The target is a tail protein known from viral metagenome sequence, and the chain modelled here may be only one domain of it. Proteins of this class typically help to build the tails with which bacterial viruses attach to their hosts.

Target sequence: MIDPLEVMVVYLAAQMGSQVAGRVAAKHRFGTAWTVGQAAIVVHPDGGSPDLYAPIQQVRFELDFYGADTPEILALWGTVVALSRAVNRNQVTVSGGAALLQSFTQASGPSLLYDEEIKADFGMAFFEAIIAEEPVISNQ

The site considered here is formed mostly by β-strands, with contributions from neighbouring loops and a helix. It is markedly mixed in character. Acidic residues are spread across it (D46, E62, D64, D115, E116, E117 and D121), a small basic patch lies in one loop (K27, H28 and R29), and hydrophobic side chains are exposed between them (L5, L113, F122, M124 and F126). The binder is a nanobody, a single antibody domain that contacts its target largely through three loops, CDR1 to CDR3. Both chains are numbered sequentially, so the positions do not follow an antibody numbering scheme.

Starting nanobody: EVQLVESGGGLVQAGESLRLSCAASGSTFPINSMGWYRQPPGKQREGVAAIRGQDRKIYAESVKGRFAISKANAKNTVYLQMNSLRPEDTAVYYCKVQEDDNSYWGQGTQVTVSS

Backbone model:
């Protein structure tokens, strides 16, 4: 069984590792690996349709972008938008097996927000994805 | 399935206050997040305020210091106290609740602030 949240985290970590020093997590789970001002992406589930076809999921995500300032936050968001436009059945291997990220599109945002508890600005945007559960087939 | 009941919207004058409420029912898992979004006329829906986890409060810069979010855990109800209202706050306000991996939206309540 493929967890679409894990697919998104693994995909973004692979594509953006150097920009966020590997700080991509599902839900807010950085612990001591993150402090205010460091670049990070948090992925929250945001619902979606039940499986329309057995091996395919339509899901929504909230992506929270953290950085040193608004320009860095928006640069991280802009990188994700560019990645979303380049998605073409990208393969992602997760604990539940192999998946294809068939599409990834921005639904709304970004909103610039402030978290009072951790005293950090962040950007929040919503994305939709179609994820297929299938074996990776490598034909070049 | 979570169902949301919003209340407290209306028409007010600039500088006045309103309090929005959103009660969640039908939850079978702990609610991870409760919050408010708004859609101004002719604009996209934008985040206003949220509580994540126990008491992690989040605000848009445009409302910080004027709006206060709170919740009553025993009632699964979130409140938005909106003070010093401005015409720019005019929008349909939507409650959003996240339970586990699913999100739920209210039908929206109109807030109109006249000058």
């Amino acid at each position: 069984m493929i967890d679409p949240l894990e697919v998104m985290v693994v995909y973004l970590a692979a594509q953006m590792g150097s920009q966020v020093a590997g700080r991509v997590a599902a839900k807010h789970r950085f612990g001591t690996a993150w402090t205010v001002g460091q670049a990070a992406i948090v992925v929250h589930p945001d619902g979606g349709s039940p499986d329309l076809y057995a091996p395919i999921q339509q899901v929504r995500f909230e992506l929270d972008f953290y950085g040193a300032d608004t320009p860095e936050i928006l640069a991280l968001w802009g990188t994700v938008v560019a990645l979303s436009r380049a998605v073409n059945r990208n393969q992602v291997t997760v604990s539940g097996g192999a998946a294809l990220l068939q599409s990834f599109t921005q639904a709304s945002g970004p909103s610039l927000l402030y978290d009072e508890e951790i005293k950090a600005d962040f950007g929040m945007a919503f994305f939709e994805a179609i994820i297929a559960e299938e074996p990776v087939i490598s034909n070049q | 399935e979570v169902q949301l009941v919003e209340s407290g919207g209306g028409l007010v004058q600039a500088g006045e206050s309103l309090r929005l409420s959103c009660a969640a029912s039908g939850s079978t898992f702990p609610i991870n997040s409760m919050g408010w979004y708004r859609q101004p006329p002719g604009k996209q829906r934008e985040g206003v305020a949220a509580i994540r986890g126990q008491d992690r409060k989040i605000y848009a810069e445009s409302v910080k210091g004027r709006f206060a979010i709170s919740k009553a855990n025993a009632k699964n109800t979130v409140y938005l106290q909106m003070n010093s209202l401005r015409p720019e706050d005019t929008a349909v306000y939507y409650c959003k609740v996240q339970e586990d991996d699913n999100s739920y939206w209210g039908q929206g309540t109109q807030v109109t602030v006249s000058s």

In the starting model, CDR2 lies along the strand residues from L113 to E117 and also reaches E62 and D64, while CDR3 covers K27 and the segment from P45 to G47. Every structure and every binding outcome described below is computed; none rests on an experimental measurement. Each candidate is built on the best design found up to that point, referred to as the current lead.

The first candidate carries R52A/D101W. In the starting design, binder R52 in CDR2 hydrogen-bonds to target H44 and forms salt bridges with E62 and D64. Binder D101 in CDR3 forms a salt bridge with K27, packs against P45 and shares a backbone pairing with G47. Relative to the current lead, R52A/D101W is predicted to weaken the association with the target by a large margin, and the lead is unchanged. The model offers no reliable placement for either new residue. A plausible reason is that both mutations remove a charge that was paired with an opposite charge on the target.

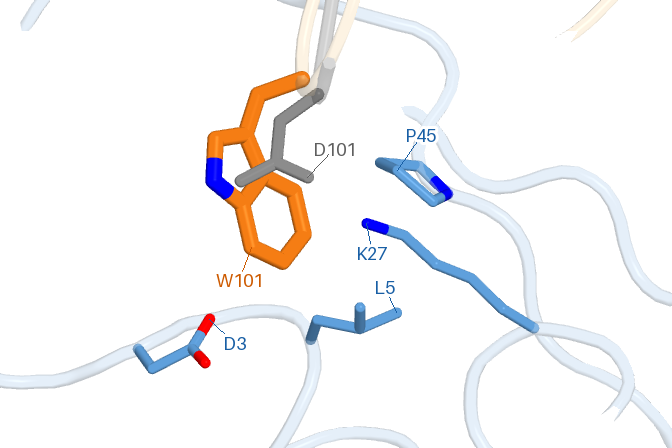
Close-up of D101W laid onto the earlier design's pose, with the old side chain in gray, the new one in orange and target residues D3, L5, K27 and P45 in blue. In every panel, a dashed line is a polar contact in that particular model; the discussion ignores those that don't recur across predictions.

The second candidate is R56Y/Q98F. Binder R56 in CDR2 hydrogen-bonds to Y66, packs on D115 and E117, and forms a salt bridge with D115; binder Q98 in CDR3 uses its side chain to hydrogen-bond to the backbone of P45. Evaluated computationally, R56Y/Q98F is expected to bind far more weakly than the current lead and is set aside. Neither aromatic residue is placed with confidence. The loss of a positive charge beside acidic D115 probably contributes, although the two mutations cannot be separated.

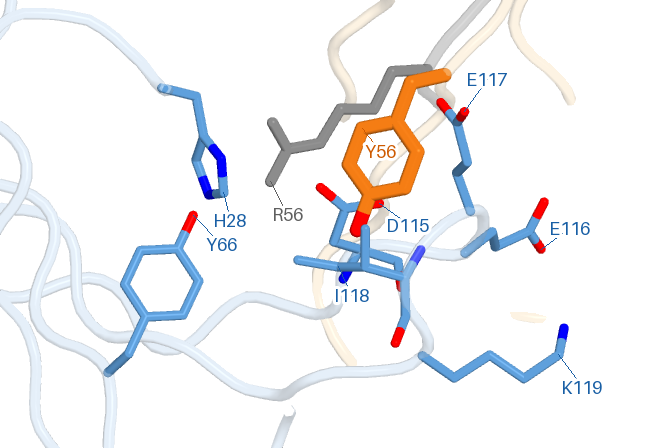
Close-up of R56Y laid onto the earlier design's pose, near target residues Y66, D115, E116 and E117.

R56W/Q98Y places different aromatic residues at the same two positions, replacing the same contacts to Y66, D115 and E117 and to the backbone of P45. In the R56W/Q98Y variant, the modelled bond with the target is much weaker than in the current lead, which stands. The new side chains again have no dependable position. As with the previous pair, the lost charge at position 56 is a likely factor.

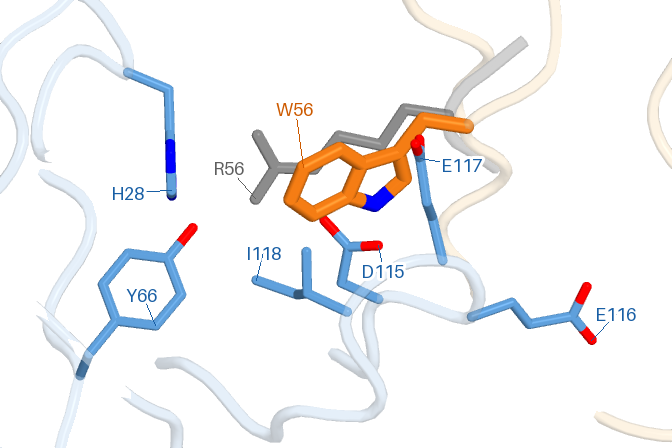
Close-up of R56W laid onto the earlier design's pose, near target residues Y66, D115, E116 and E117.

R56T/N102I combines a small polar residue at position 56 with a hydrophobic one in CDR3, where binder N102 makes only marginal contact with G47. Against the target, the R56T/N102I variant is predicted to perform far worse than the current lead, so neither mutation is kept. No trustworthy contacts are available for T56 or I102, and the result does not show which of them is responsible.

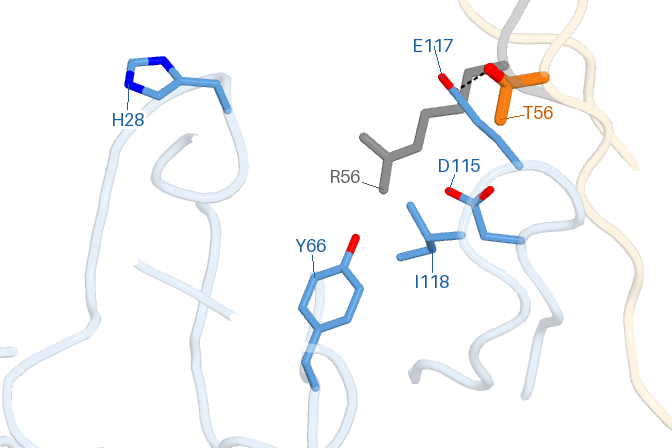
Close-up of R56T, near target residues H28, Y66, D115 and E117.

Y59F/Q98Y returns to position 98 and adds a change in CDR2. Binder Y59 pairs with Y114 through the backbone and packs on E116, while Q98 holds the backbone of P45. Predicted binding strength for the Y59F/Q98Y variant seems plainly lower than for the current lead, which is retained. The modelled contacts are too uncertain to interpret, but F59 lacks the hydroxyl group of tyrosine, which may matter beside a charged residue such as E116.

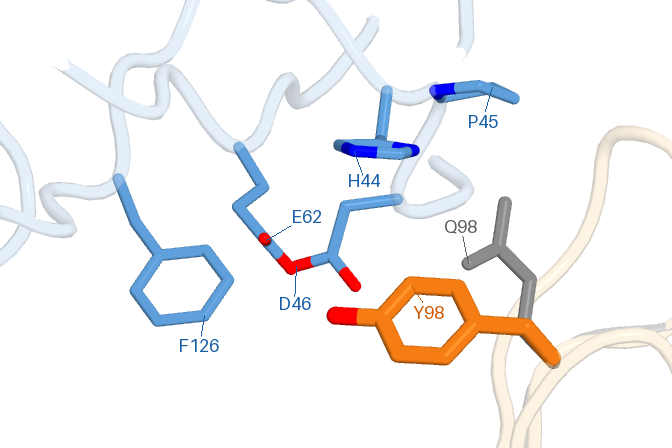
Close-up of Q98Y laid onto the earlier design's pose, near target residues H44, P45, D46 and E62.

R56T/Y59W brings threonine back to position 56, this time with tryptophan at position 59. The residues replaced are R56, with its contacts to Y66, D115 and E117, and Y59, with its contacts to Y114 and E116. Relative to the current lead, R56T/Y59W is predicted to strengthen the association with the target, and both mutations are carried forward. T56 now hydrogen-bonds to E117 and packs on it. W59 keeps the backbone pairing with Y114, still packs on E116 and gains a hydrogen bond to it, while binder K57 also comes to pack on E116. The larger aromatic surface of tryptophan, which can still hydrogen-bond, may compensate for the lost arginine.

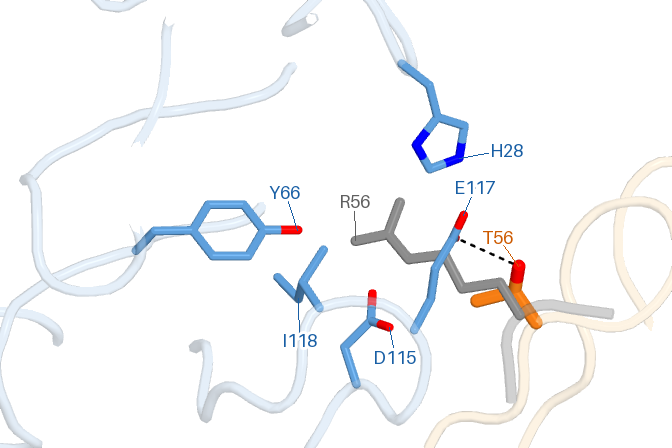
Close-up of R56T, near target residues H28, Y66, D115 and E117.

N32D/W59Y restores the original tyrosine at position 59 and adds an acid in CDR1. In the lead, binder N32 has no steady contact with the target, whereas W59 makes the contacts to Y114 and E116 just described. Evaluated computationally, N32D/W59Y is expected to bind far more weakly than the current lead, which keeps N32 and W59. Neither substituted residue has a reliable pose. The smaller aromatic side chain may cost some contact with E116, but the share due to D32 is unknown.

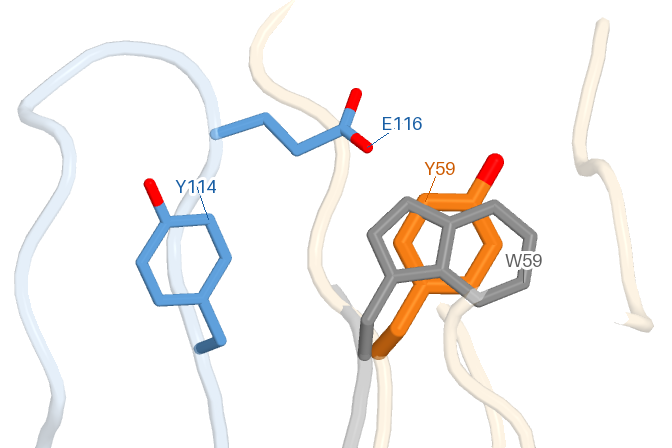
Close-up of W59Y, near target residues Y114 and E116.

R52S/T56D changes two CDR2 positions that face acidic residues: R52 forms salt bridges with E62 and D64, and T56 hydrogen-bonds to E117. In the R52S/T56D variant, the modelled bond with the target is much weaker than in the current lead, and both mutations are dropped. The positions of S52 and D56 remain unresolved. Charge offers a reasonable explanation, since the pair removes a positive group and adds a negative one close to target acids.

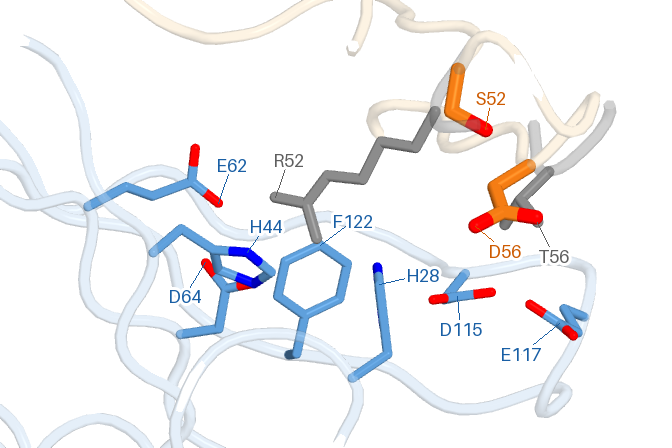
Close-up of R52S and T56D laid onto the earlier design's pose, near target residues H44, E62, D64, D115 and E117.

Q98E/D100G alters CDR3. Binder Q98 still hydrogen-bonds to the backbone of P45, and D100 has no steady contact with the target. Against the target, the Q98E/D100G variant is predicted to perform better than the current lead, and it becomes the new one. E98 hydrogen-bonds to H44 and packs on H44 and P45, although it also lies close to the like-charged E62. The backbone of G100 hydrogen-bonds to K27. Elsewhere, binder Y37 gains a hydrogen bond to E62 and Q44 gains one to the backbone of A107, while G47 loses its bond to S111 and W59 its bond to E116. The polar match between E98 and H44 is a likely benefit, but the separate effect of D100G is not known.

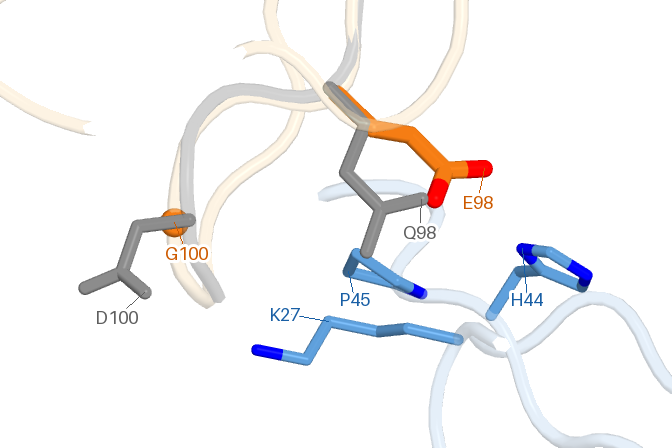
Close-up of Q98E and D100G with the old binder laid onto the new pose, near target residues K27, H44 and P45.

R52G/G100R tests both loops together. Binder R52 hydrogen-bonds to H44, packs on it and forms salt bridges with E62 and D64; G100 holds K27 through its backbone. Predicted binding strength for the R52G/G100R variant seems far lower than for the current lead, which remains in place. No firm pose emerges for G52 or R100. The loss of the arginine charge opposite E62 and D64, and the arrival of a positive charge near K27, are both plausible causes.

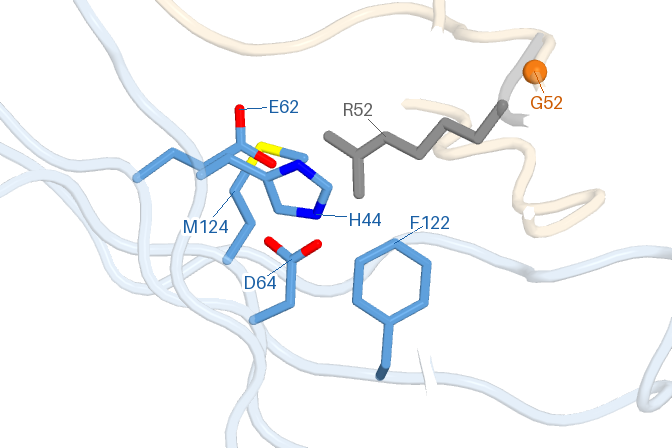
Close-up of R52G laid onto the earlier design's pose, near target residues H44, E62 and D64.

S103A is a single mutation in CDR3. Binder S103 packs on P45 and D46, and its side chain hydrogen-bonds to the backbone of G47. Relative to the current lead, S103A is predicted to strengthen the association with the target by a large margin, and A103 is carried forward. The alanine keeps the packing on P45 and D46 but gives up the hydrogen bond. The contacts therefore do not explain the size of the gain; one possibility is that a small nonpolar side chain is simply less costly to bury here.

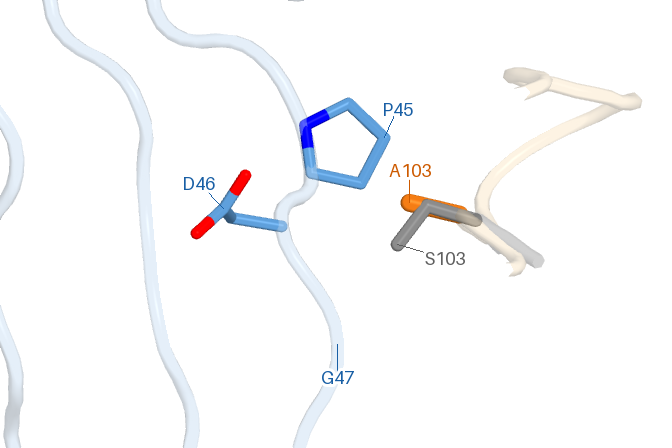
Close-up of S103A, near target residues P45, D46 and G47.

R52Y/I58V pairs an aromatic replacement for R52, with its contacts to H44, E62 and D64, with a slight shortening of I58, which packs on L113, D115 and F122. Evaluated computationally, R52Y/I58V is expected to bind about as strongly as the current lead, so it brings no advance and is not adopted. Y52 packs on H44 and hydrogen-bonds to both E62 and D64, while V58 keeps D115 and F122 but loses L113. Tyrosine apparently replaces the salt bridges with hydrogen bonds at little net cost.

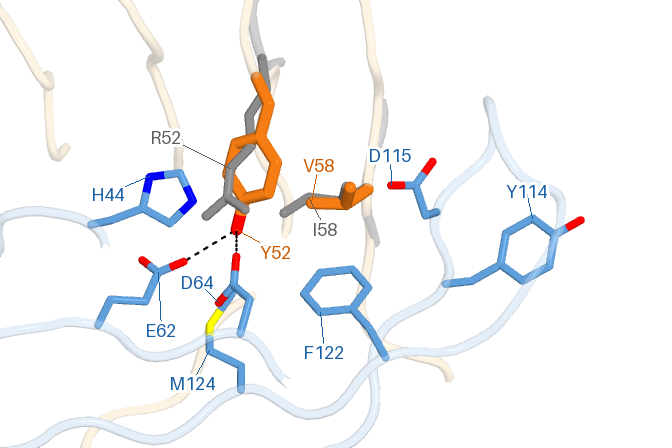
Close-up of R52Y and I58V, near target residues H44, E62, D64, D115 and F122.

N32V/K57F replaces two polar residues with hydrophobic ones. Binder N32 now packs on H28, and K57 pairs with E116 through the backbone and packs on it. In the N32V/K57F variant, the modelled bond with the target is much weaker than in the current lead, which is kept. V32 makes no steady contact. F57 packs on R29 and D115 instead, and the pairing with E116 is lost, as is the hydrogen bond from T56 to E117. Removing a positive charge from this acidic stretch probably hurts, though V32 may share the blame.

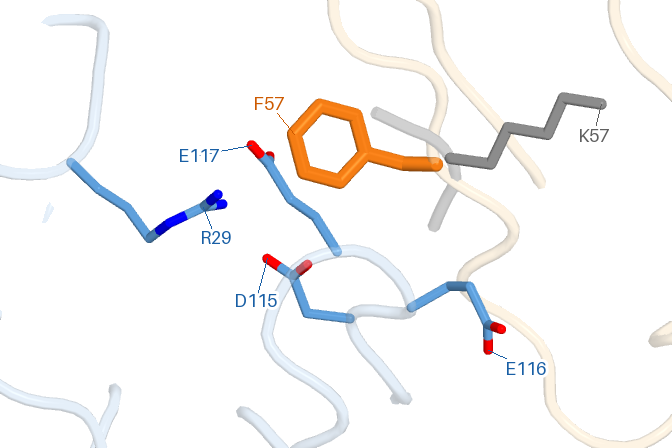
Close-up of K57F, near target residues R29, D115, E116 and E117.

T56D/I58D introduces two acids into CDR2, where T56 hydrogen-bonds to E117 and I58 packs on L113, D115 and F122. Against the target, the T56D/I58D variant is predicted to perform far worse than the current lead, and T56 and I58 are retained. The model fixes neither aspartate with any certainty. Repulsion from D115 and E117 is a likely reason, together with the poor fit of a charged group beside L113 and F122.

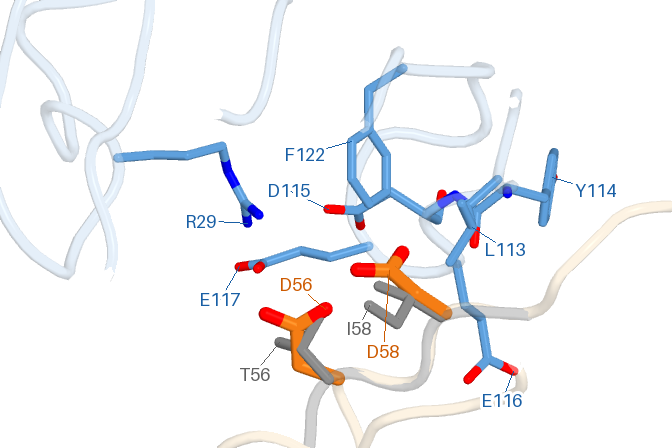
Close-up of T56D and I58D laid onto the earlier design's pose, near target residues L113, D115, E117 and F122.

R52Y/D101S again replaces R52, with its contacts to H44, E62 and D64, and also changes D101, which packs on L5 and forms a salt bridge with K27 while lying close to the like-charged D3. Predicted binding strength for the R52Y/D101S variant seems level with that of the current lead, which is left unchanged. Y52 packs on H44 and D64 and hydrogen-bonds to E62 and D64. S101 keeps L5 and hydrogen-bonds to D3. Losing the salt bridge to K27 may be offset by relief from the repulsion with D3.

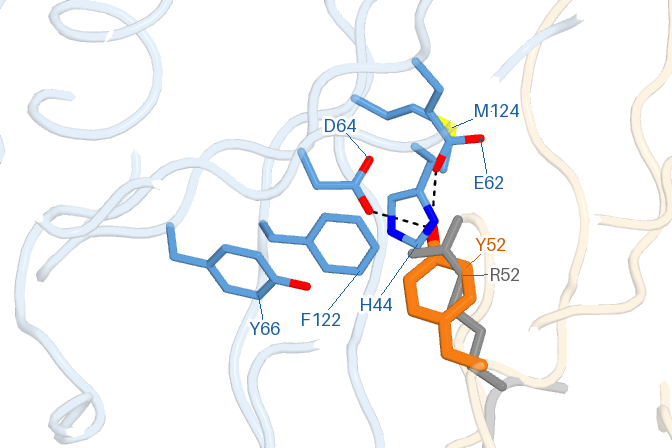
Close-up of R52Y, near target residues H44, E62 and D64.

The best design overall is therefore the lead established by S103A, which combines R56T, Y59W, Q98E, D100G and S103A. It is predicted to bind far more strongly than the starting nanobody, and its modelled interface is confident.

Final nanobody: EVQLVESGGGLVQAGESLRLSCAASGSTFPINSMGWYRQPPGKQREGVAAIRGQDTKIWAESVKGRFAISKANAKNTVYLQMNSLRPEDTAVYYCKVEEGDNAYWGQGTQVTVSS

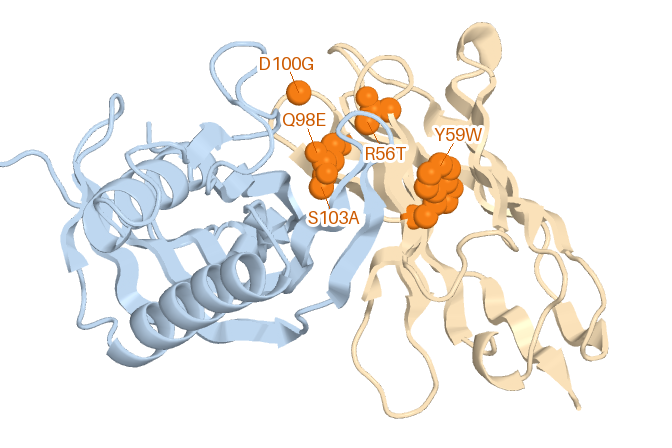
The whole final complex, with the target in pale blue, the binder in pale orange and the side chains that differ from the start shown as orange spheres.

Taken together, the predictions favor a binder that answers the acidic character of this site without neglecting its hydrophobic patches. Position 52 appears to need a side chain that can reach H44, E62 and D64: arginine serves, tyrosine is about equivalent in two pairings, and alanine, serine and glycine each accompany a large loss. Position 57 is best left as lysine beside E116, and position 58 as an aliphatic residue against L113 and F122, where valine is tolerated and aspartate is not favored. At position 59, tryptophan is preferred in the combinations examined. Threonine at position 56 succeeds alongside W59 but not alongside I102, so its value may depend on its partners; tyrosine, tryptophan and aspartate there all coincide with large losses.

In CDR3, the predictions favor glutamate at position 98, next to H44 and P45, over phenylalanine or tyrosine, and glycine at position 100 over arginine near K27. Position 101 accepts aspartate or serine, whereas tryptophan appears only in a much weaker pair. The clearest single lesson is alanine at position 103, the only mutation examined alone. Most other conclusions rest on paired changes and should be held more loosely, including the apparent preference for asparagine at position 32. What the predictions advise against is stripping positive or hydrogen-bonding groups from the surface facing E62 and D64, and adding acids in CDR2 opposite D115 and E117. An acid is not excluded everywhere, however, as E98 beside H44 shows.